The target is BMERB domain containing 1.

Target sequence: MPEEIELEMAKIQRLREVLVRRESELRFMMDDIQLCKDIMNLKKELQNLVAIPEKEKTTTQKKREDELIQKIHKLVQKRDFLVDDAEVERLREQEEDKEMAEFLRIKLKPLDKVTQPPASKVYLSLY

Starting binder, a nanobody, numbered sequentially like the target: DVQLVESGGGLVQPGGSLRLSCAASGDTKSIRAMGWYRQAPGKQRELVATIRRRNKIDYADSVKGRFTISRDNAKNTVYLQMNSLRPEDTAVYYCNAFLSRRRRGGGDYWGQGTLVTVSS

Folding the sequences together gives this model.
């Protein structure tokens, strides 16, 4: 009986980890979508300002143009950090999967059913 | 959450050197990038340097060749070696940590800043 409970708790813990990974993946996708939207909106505003001939631009328009360039660079860097963060998490999850598979192999000899967690995929490779 | 403590700011003459330190404490396992930003009076905060895993380093063009970012992972500390300082480098320097957005409390964290003044 204690061994049966221990095995069921290990299975439940694996399911919890898969669900946590899925939630985390969704949060990343939502963050990335929002960053892309923000960058696109700032680029559209910048394009409108750049289209104004230089001799017709006001001082306020030139200042706003520079502000937009700085904001876009900052958001692009933040997106690059977000993409790198996803790769770090993918590698960590891959290692956790190897450890769990070895634990189950030892506890359930012989073991022929290795469940591949779907969370090992790279989430975003856009740039 | 993390706490960031900067040190090493001060007054130096043009051409001089300073070394800034930033120690991180708290949830340091979630840190994905650390770096330095600076803000001069009346200007926006700007990137100086960042460091990520595998020593992936980025510098602002204005400091390349003069500033070097480095890190001690055992102490969760990053350093900024600033050489050939000029009056235009005068600013408050802020340490930054970017914590994983895949975890609770992710995002940017900032120190209180350390003043660097380059003047004769």
């Amino acid at each position: 009986m204690p061994e049966e409970i221990e095995l069921e708790m290990a299975k439940i813990q694996r399911l919890r980890e898969v669900l946590v990974r899925r939630e985390s993946e969704l949060r990343f996708m939502m963050d990335d979508i929002q960053l892309c939207k923000d960058i696109m909106n700032l680029k559209k505003e910048l394009q409108n300002l750049v289209a104004i001939p230089e001799k017709e631009k006001t001082t306020t328009q030139k200042k706003r143009e520079d502000e937009l360039i700085q904001k876009i660079h900052k958001l692009v860097q933040k997106r690059d950090f977000l993409v790198d963060d996803a790769e770090v998490e993918r590698l960590r999850e891959q290692e956790e999967d190897k450890e769990m598979a070895e634990f189950l192999r030892i506890k359930l000899k012989p073991l022929d059913k290795v469940t591949q967690p779907p969370a090992s995929k790279v989430y975003l490779s856009l740039y | 959450d993390v706490q960031l403590v900067e040190s090493g700011g001060g007054l130096v003459q043009p051409g001089g050197s300073l070394r800034l330190s930033c120690a991180a404490s708290g949830d340091t396992k979630s840190i994905r990038a650390m770096g330095w930003y600076r803000q001069a009076p009346g200007k926006q905060r700007e990137l100086v340097a960042t460091i990520r895993r595998r020593n992936k380093i980025d510098y602002a063009d204005s400091v390349k060749g003069r500033f070097t970012i480095s890190r001690d992972n055992a102490k969760n500390t990053v350093y900024l070696q600033m050489n050939s300082l000029r009056p235009e480098d005068t600013a408050v320097y802020y340490c930054n940590a970017f914590l994983s957005r895949r975890r609770r409390g992710g995002g940017d964290y900032w120190g209180q800043g350390t003043l660097v003044t380059v003047s004769s």

None of these binders was made or tested, and all structures and binding effects are predictions.

When R32K and R103Y were applied together in the first round, predicted binding fell sharply. In CDR1, R32 had packed on the target's D85 and V88 and formed salt bridges with D85 and E89. In CDR3, R103 had also paired with E89. Lysine keeps the charge but tyrosine does not, so the hold on this acidic patch may have weakened. No reliable pose emerged to show new contacts.

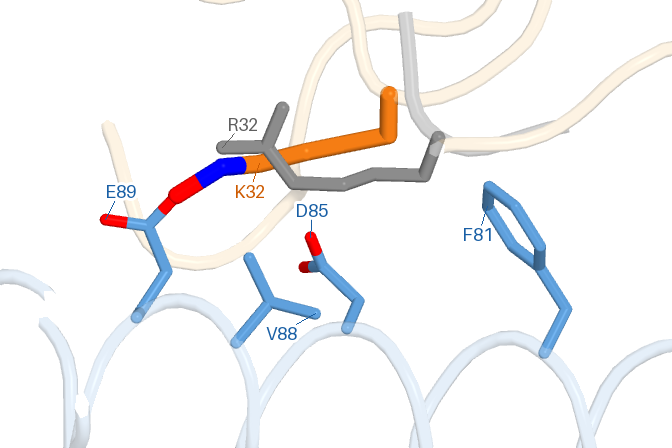
R32K beside the target's F81, D85, V88 and E89, with the old side chain gray, the new one orange and target residues blue. These views use one predicted model apiece and draw its polar contacts as dashes; only those that persist from model to model count as bonds in the text.

The next round concerned R101S, which hurt predicted binding. This CDR3 arginine had formed a salt bridge with the target's D31, packed on L82 and hydrogen-bonded through its backbone to D85. Serine has neither the charge nor the reach for the first two contacts, which the starting pose probably needed. The variant could not be placed with confidence.

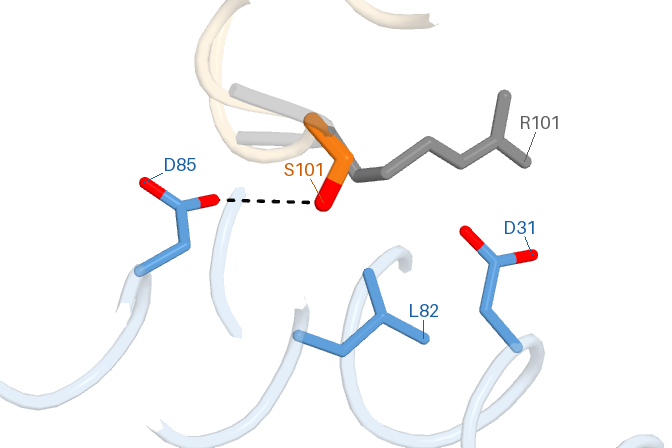
R101S with the target's D31, L82 and D85.

The variant carrying G106L and D108T lost much of its predicted affinity. Neither CDR3 residue had touched the target steadily, and the new pose was uncertain, so contacts did not explain the loss.

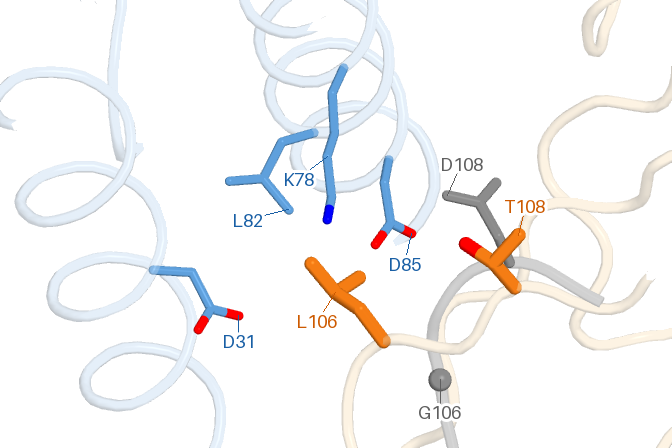
G106L and D108T laid onto the earlier pose, near the target's D31, K78, L82 and D85.

F98Y with S100R lowered computed affinity steeply. In CDR3, F98 had packed on the target's F81, and S100 had hydrogen-bonded to D85. An added hydroxyl or a much longer side chain could have crowded these contacts, but no dependable pose was found and neither mutation could be singled out.

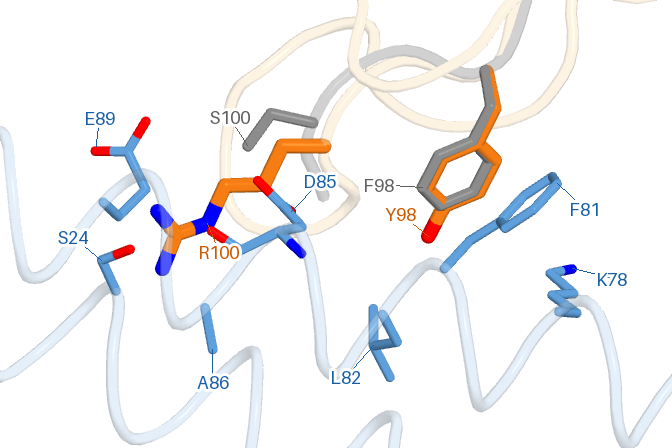
F98Y and S100R laid onto the earlier pose, near the target's F81, L82, D85 and E89.

The model suggested that R32K with F98Y left affinity far lower than before. The pair altered both the arginine that bridged the target's D85 and E89 and the ring that lay against F81, and the binder's placement became uncertain. Each mutation had so far appeared only with a partner, so their separate effects remained unknown.

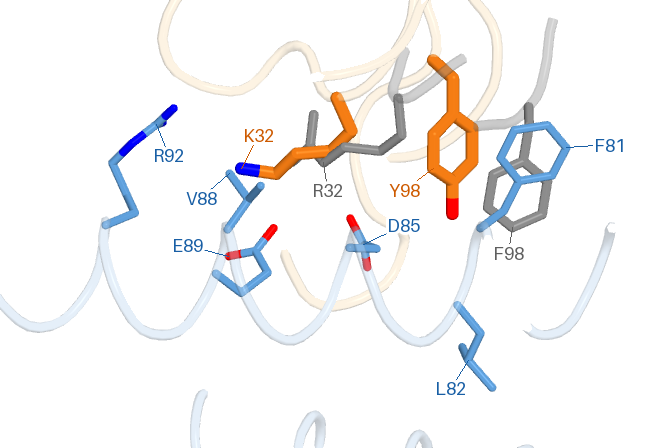
R32K and F98Y with the target's F81, D85, V88 and E89.

Variant R103Y behaved in the prediction as a severely compromised binder, with no well-defined pose. Despite lying near the target's like-charged R92, the binder's arginine seemed to matter for its salt bridge to E89, which tyrosine cannot form. This mutation alone could have accounted for the loss in the first round.

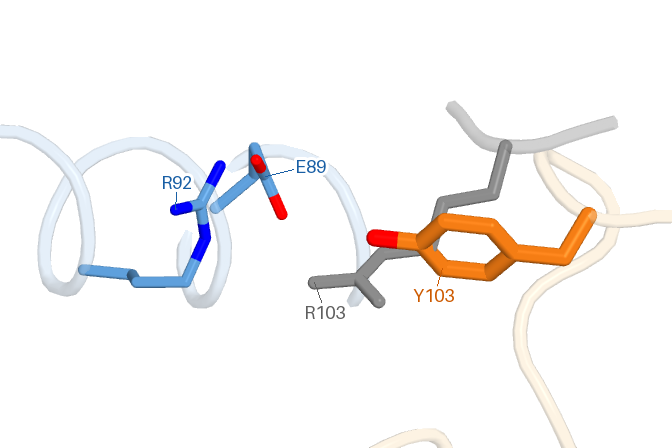
R103Y with the target's E89 and R92.

When R101N was applied, modelled binding dropped heavily. Asparagine can form hydrogen bonds, but it is short and neutral, and no secure pose was found. As with serine, the likely cost was arginine's salt bridge to the target's D31 and its packing on L82.

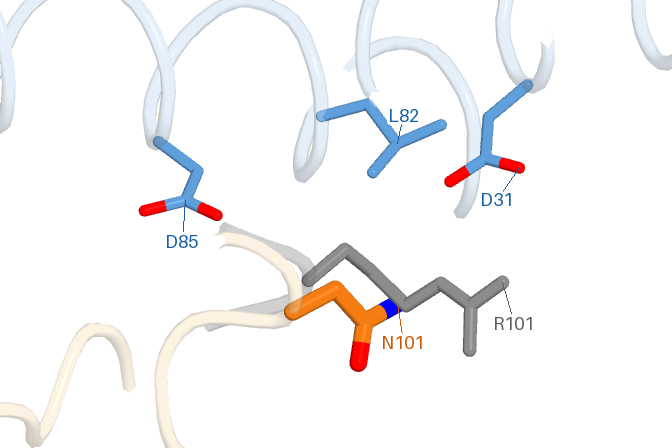
R101N with the target's D31, L82 and D85.

Next came S100E with R102K, which badly hurt predicted binding. The binder's R102 had hydrogen-bonded to the target's S24 and R27, packed on S24, E25 and E89, and paired with E93. Lysine offers fewer hydrogen-bond donors, while glutamate at position 100 would put an acid beside the target's D85. Either could have contributed, and the pose was too uncertain to tell.

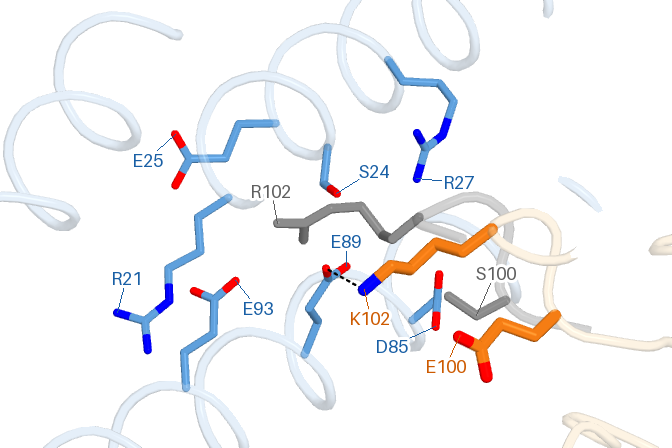
S100E and R102K with the target's S24, E25, R27, D85, E89 and E93.

The variant with T50P and R53K suffered a large loss of computed affinity. In CDR2, T50 had packed on the target's F81, while R53 had paired with D84 and rested on V88. Proline may have distorted the strand, or lysine may have substituted poorly for arginine. Without a trustworthy pose the question stayed open, and the starting sequence remained the best design so far.

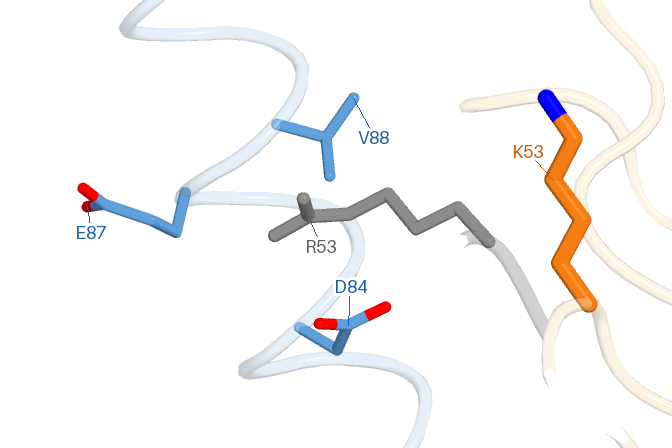
R53K with the target's D84, E87 and V88.

R104E with G106L raised predicted affinity, and the pose shifted. Neither position had made steady contact before, and E104 still made none, but L106 now packed on the target's D31, L35 and L82. The binder's R53 traded its salt bridge with D84 for one with D85. Its R32 lost V88 and E89 and came close to the target's R27, while framework residue Q44 met the target's Q70.

A leucine against two target leucines was a plausible source of the gain. Yet G106L had fared poorly alongside D108T, so its partner evidently mattered, and removing a positive charge at position 104 may have helped the loop settle. Both mutations were carried forward.

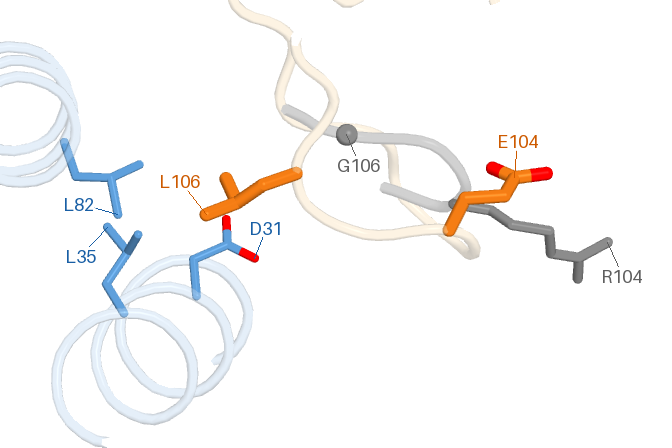
R104E and G106L near the target's D31, L35 and L82, with the old binder laid onto the new pose.

The model suggested that R32K, now on its own, left affinity higher than in the best design so far. Lysine kept the packing and salt bridge with the target's D85 but no longer sat close to R27, which probably eased a repulsion peculiar to the shifted pose. The backbones of the binder's R101 and R102 gained hydrogen bonds to R27, although its D108 lost a salt bridge to the target's K74. K32 was retained.

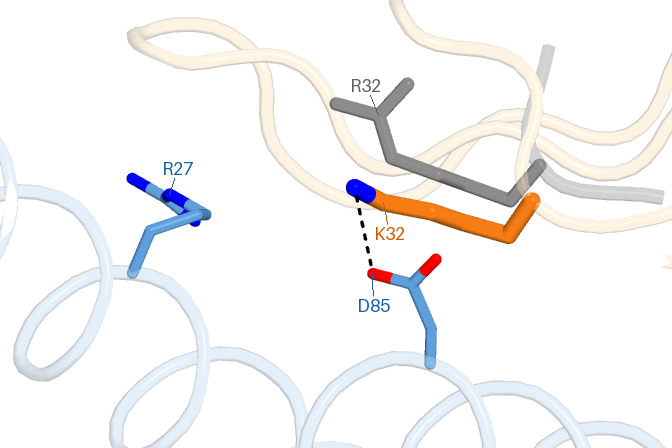
R32K with the target's R27 and D85.

The variant combining R101S and G105P behaved as an improved binder in the prediction. By now R101 held the target only through a backbone hydrogen bond to R27, which serine preserved. This probably explained why a mutation that had been costly in the starting pose was acceptable here.

G105 had only grazed the target's R27 and D31, and proline made no steady contact, though it may have stiffened the loop. The binder's K32 gained packing on L82, while its Y37 lost a hydrogen bond to Q77 and its R102 lost one to R27. Both mutations were kept, with the credit undivided.

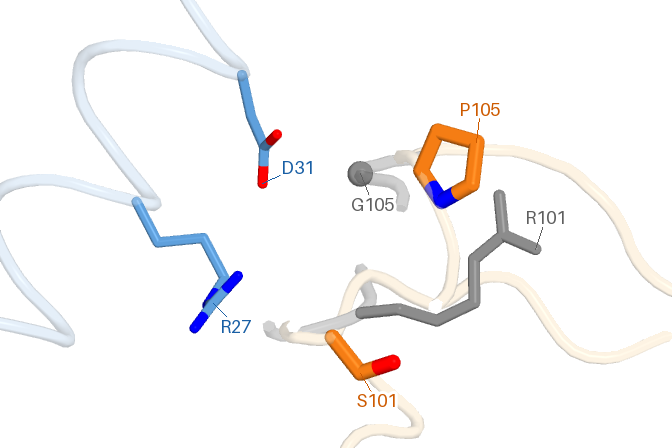
R101S and G105P with the target's R27 and D31.

When T50N and S100T were applied, predicted binding went down sharply. N50 still packed on the target's F81. However, S100 had been hydrogen-bonding to the target's D31, and threonine merely brushed D31 and L82. The binder's K32 also lost its packing on L82. Threonine's extra methyl group may have spoiled a close fit, although the asparagine could have shared the blame.

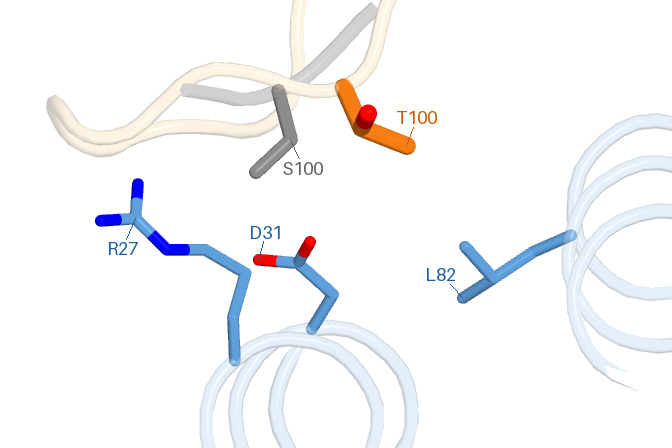
S100T with the target's R27, D31 and L82.

The following round paired S101D with D108E, and this hurt computed binding. D101 lost the backbone hydrogen bond to the target's R27. The longer E108 packed on the target's K74 and K78, but its salt bridge moved from K78 to K74. The binder also lost the links from S100 to D31 and from R102 to E23. New hydrogen bonds from its Y37 and R53 apparently did not make up for a looser CDR3.

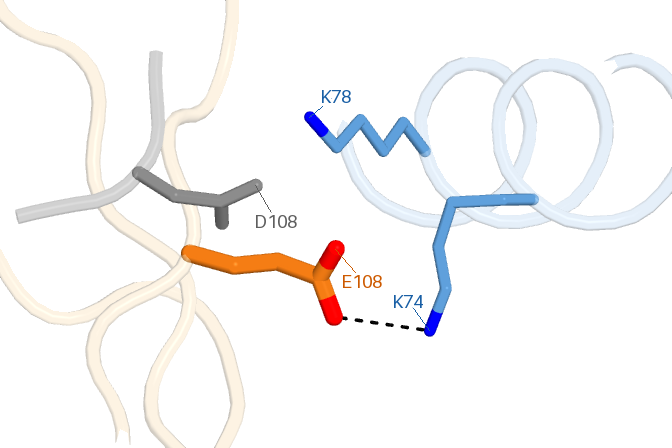
D108E with the target's K74 and K78.

The K32R variant lost a great deal of predicted affinity. The restored arginine kept the salt bridge and packing with the target's D85 but lacked lysine's contact with L82, and the binder's S100 lost its hydrogen bond to D31. Thus two separate comparisons favored lysine in the shifted pose, perhaps because its smaller tip fitted better beside CDR3.

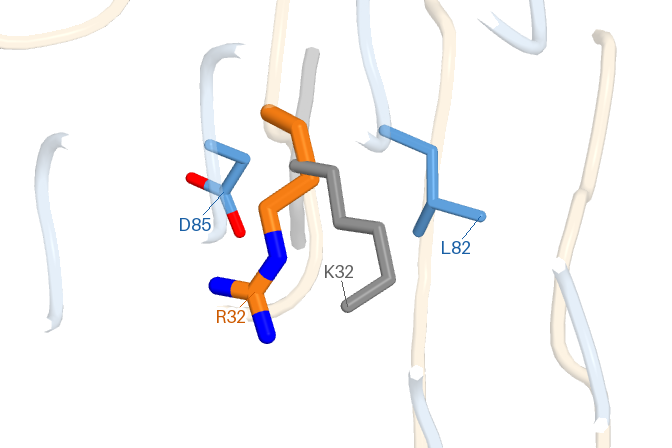
K32R with the target's L82 and D85.

R54F lowered modelled affinity greatly. Both the old and the new CDR2 side chain packed on the target's V88, and the only contact lost was between the binder's K32 and the target's L82. The contacts did not readily explain so large a drop, though a positive charge may suit this acidic helix even without a salt bridge.

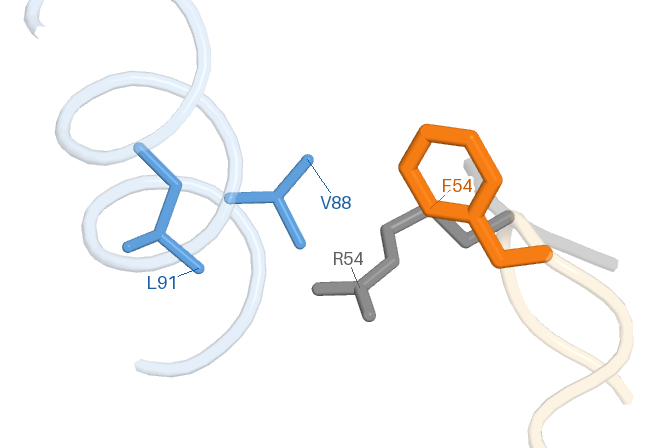
R54F with the target's V88 and L91.

The model suggested that R52Y with R53D left affinity far lower than before. R52 had packed on the target's F81 and paired with D84, while R53 had bridged D85 and E89 and packed on V88. The mutations removed two positive charges and added a negative one opposite these acids. Lost attraction and new repulsion were likely causes, but no convincing pose was obtained.

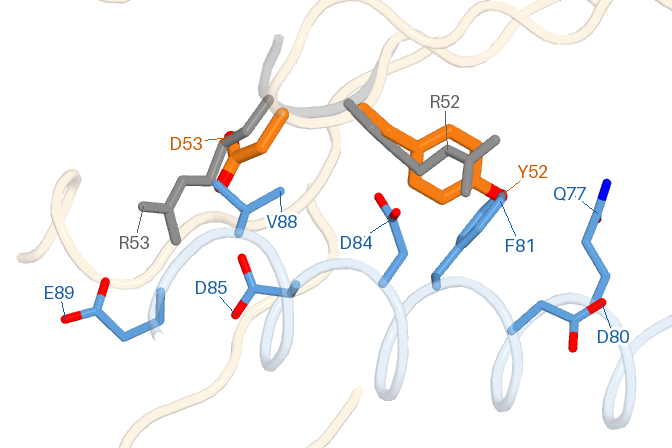
R52Y and R53D laid onto the earlier pose, near the target's F81, D84, D85, V88 and E89.

The best design overall carried R32K, R101S, R104E, G105P and G106L. It was predicted to bind far better than the starting nanobody, with a confidently modelled interface.

Its sequence: DVQLVESGGGLVQPGGSLRLSCAASGDTKSIKAMGWYRQAPGKQRELVATIRRRNKIDYADSVKGRFTISRDNAKNTVYLQMNSLRPEDTAVYYCNAFLSSRREPLGDYWGQGTLVTVSS

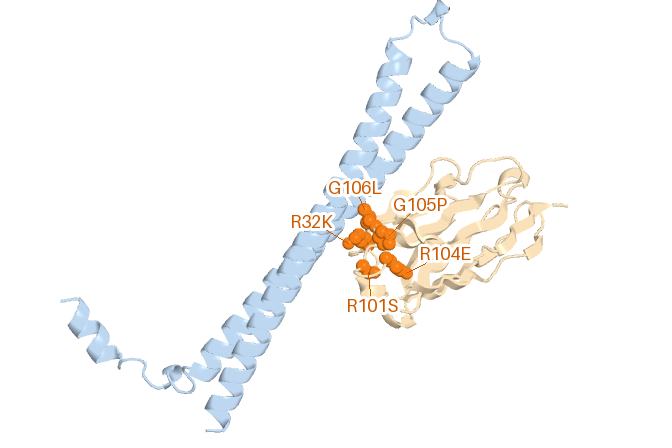
The whole final complex, with the target pale blue, the binder pale orange and the side chains that differ from the start as orange spheres.

On this helical target, the predictions favored a nonpolar center bordered by complementary charges. The binder's A33, T50, R52 and F98 packed on the target's F81, with F98 also reaching K78 and L82, and L106 lay against L35 and L82. The target's acidic D84, D85 and E89 called for positive side chains, supplied by K32, R52, R53 and K56. Lysine was preferred to arginine at position 32, and arginine to phenylalanine at 54. The target's K78 was met by the binder's acidic D108 and a hydrogen bond from Y37.

In CDR3, the favored arrangement had a small hydroxyl side chain at 100 for the target's D31, a backbone hydrogen bond from 101 to R27, and an arginine at 102 for E23. It also included E104 and P105, which made no steady contact.

The predictions argued against stripping positive charge from CDR2 or giving up R103 in the starting pose. Variants with a larger residue at 100, an acid at 101 or a tyrosine at 98 also fared poorly, though always with a second mutation. These preferences depended on the pose: the arginine at 101 that seemed necessary at the start became dispensable once the binder had shifted.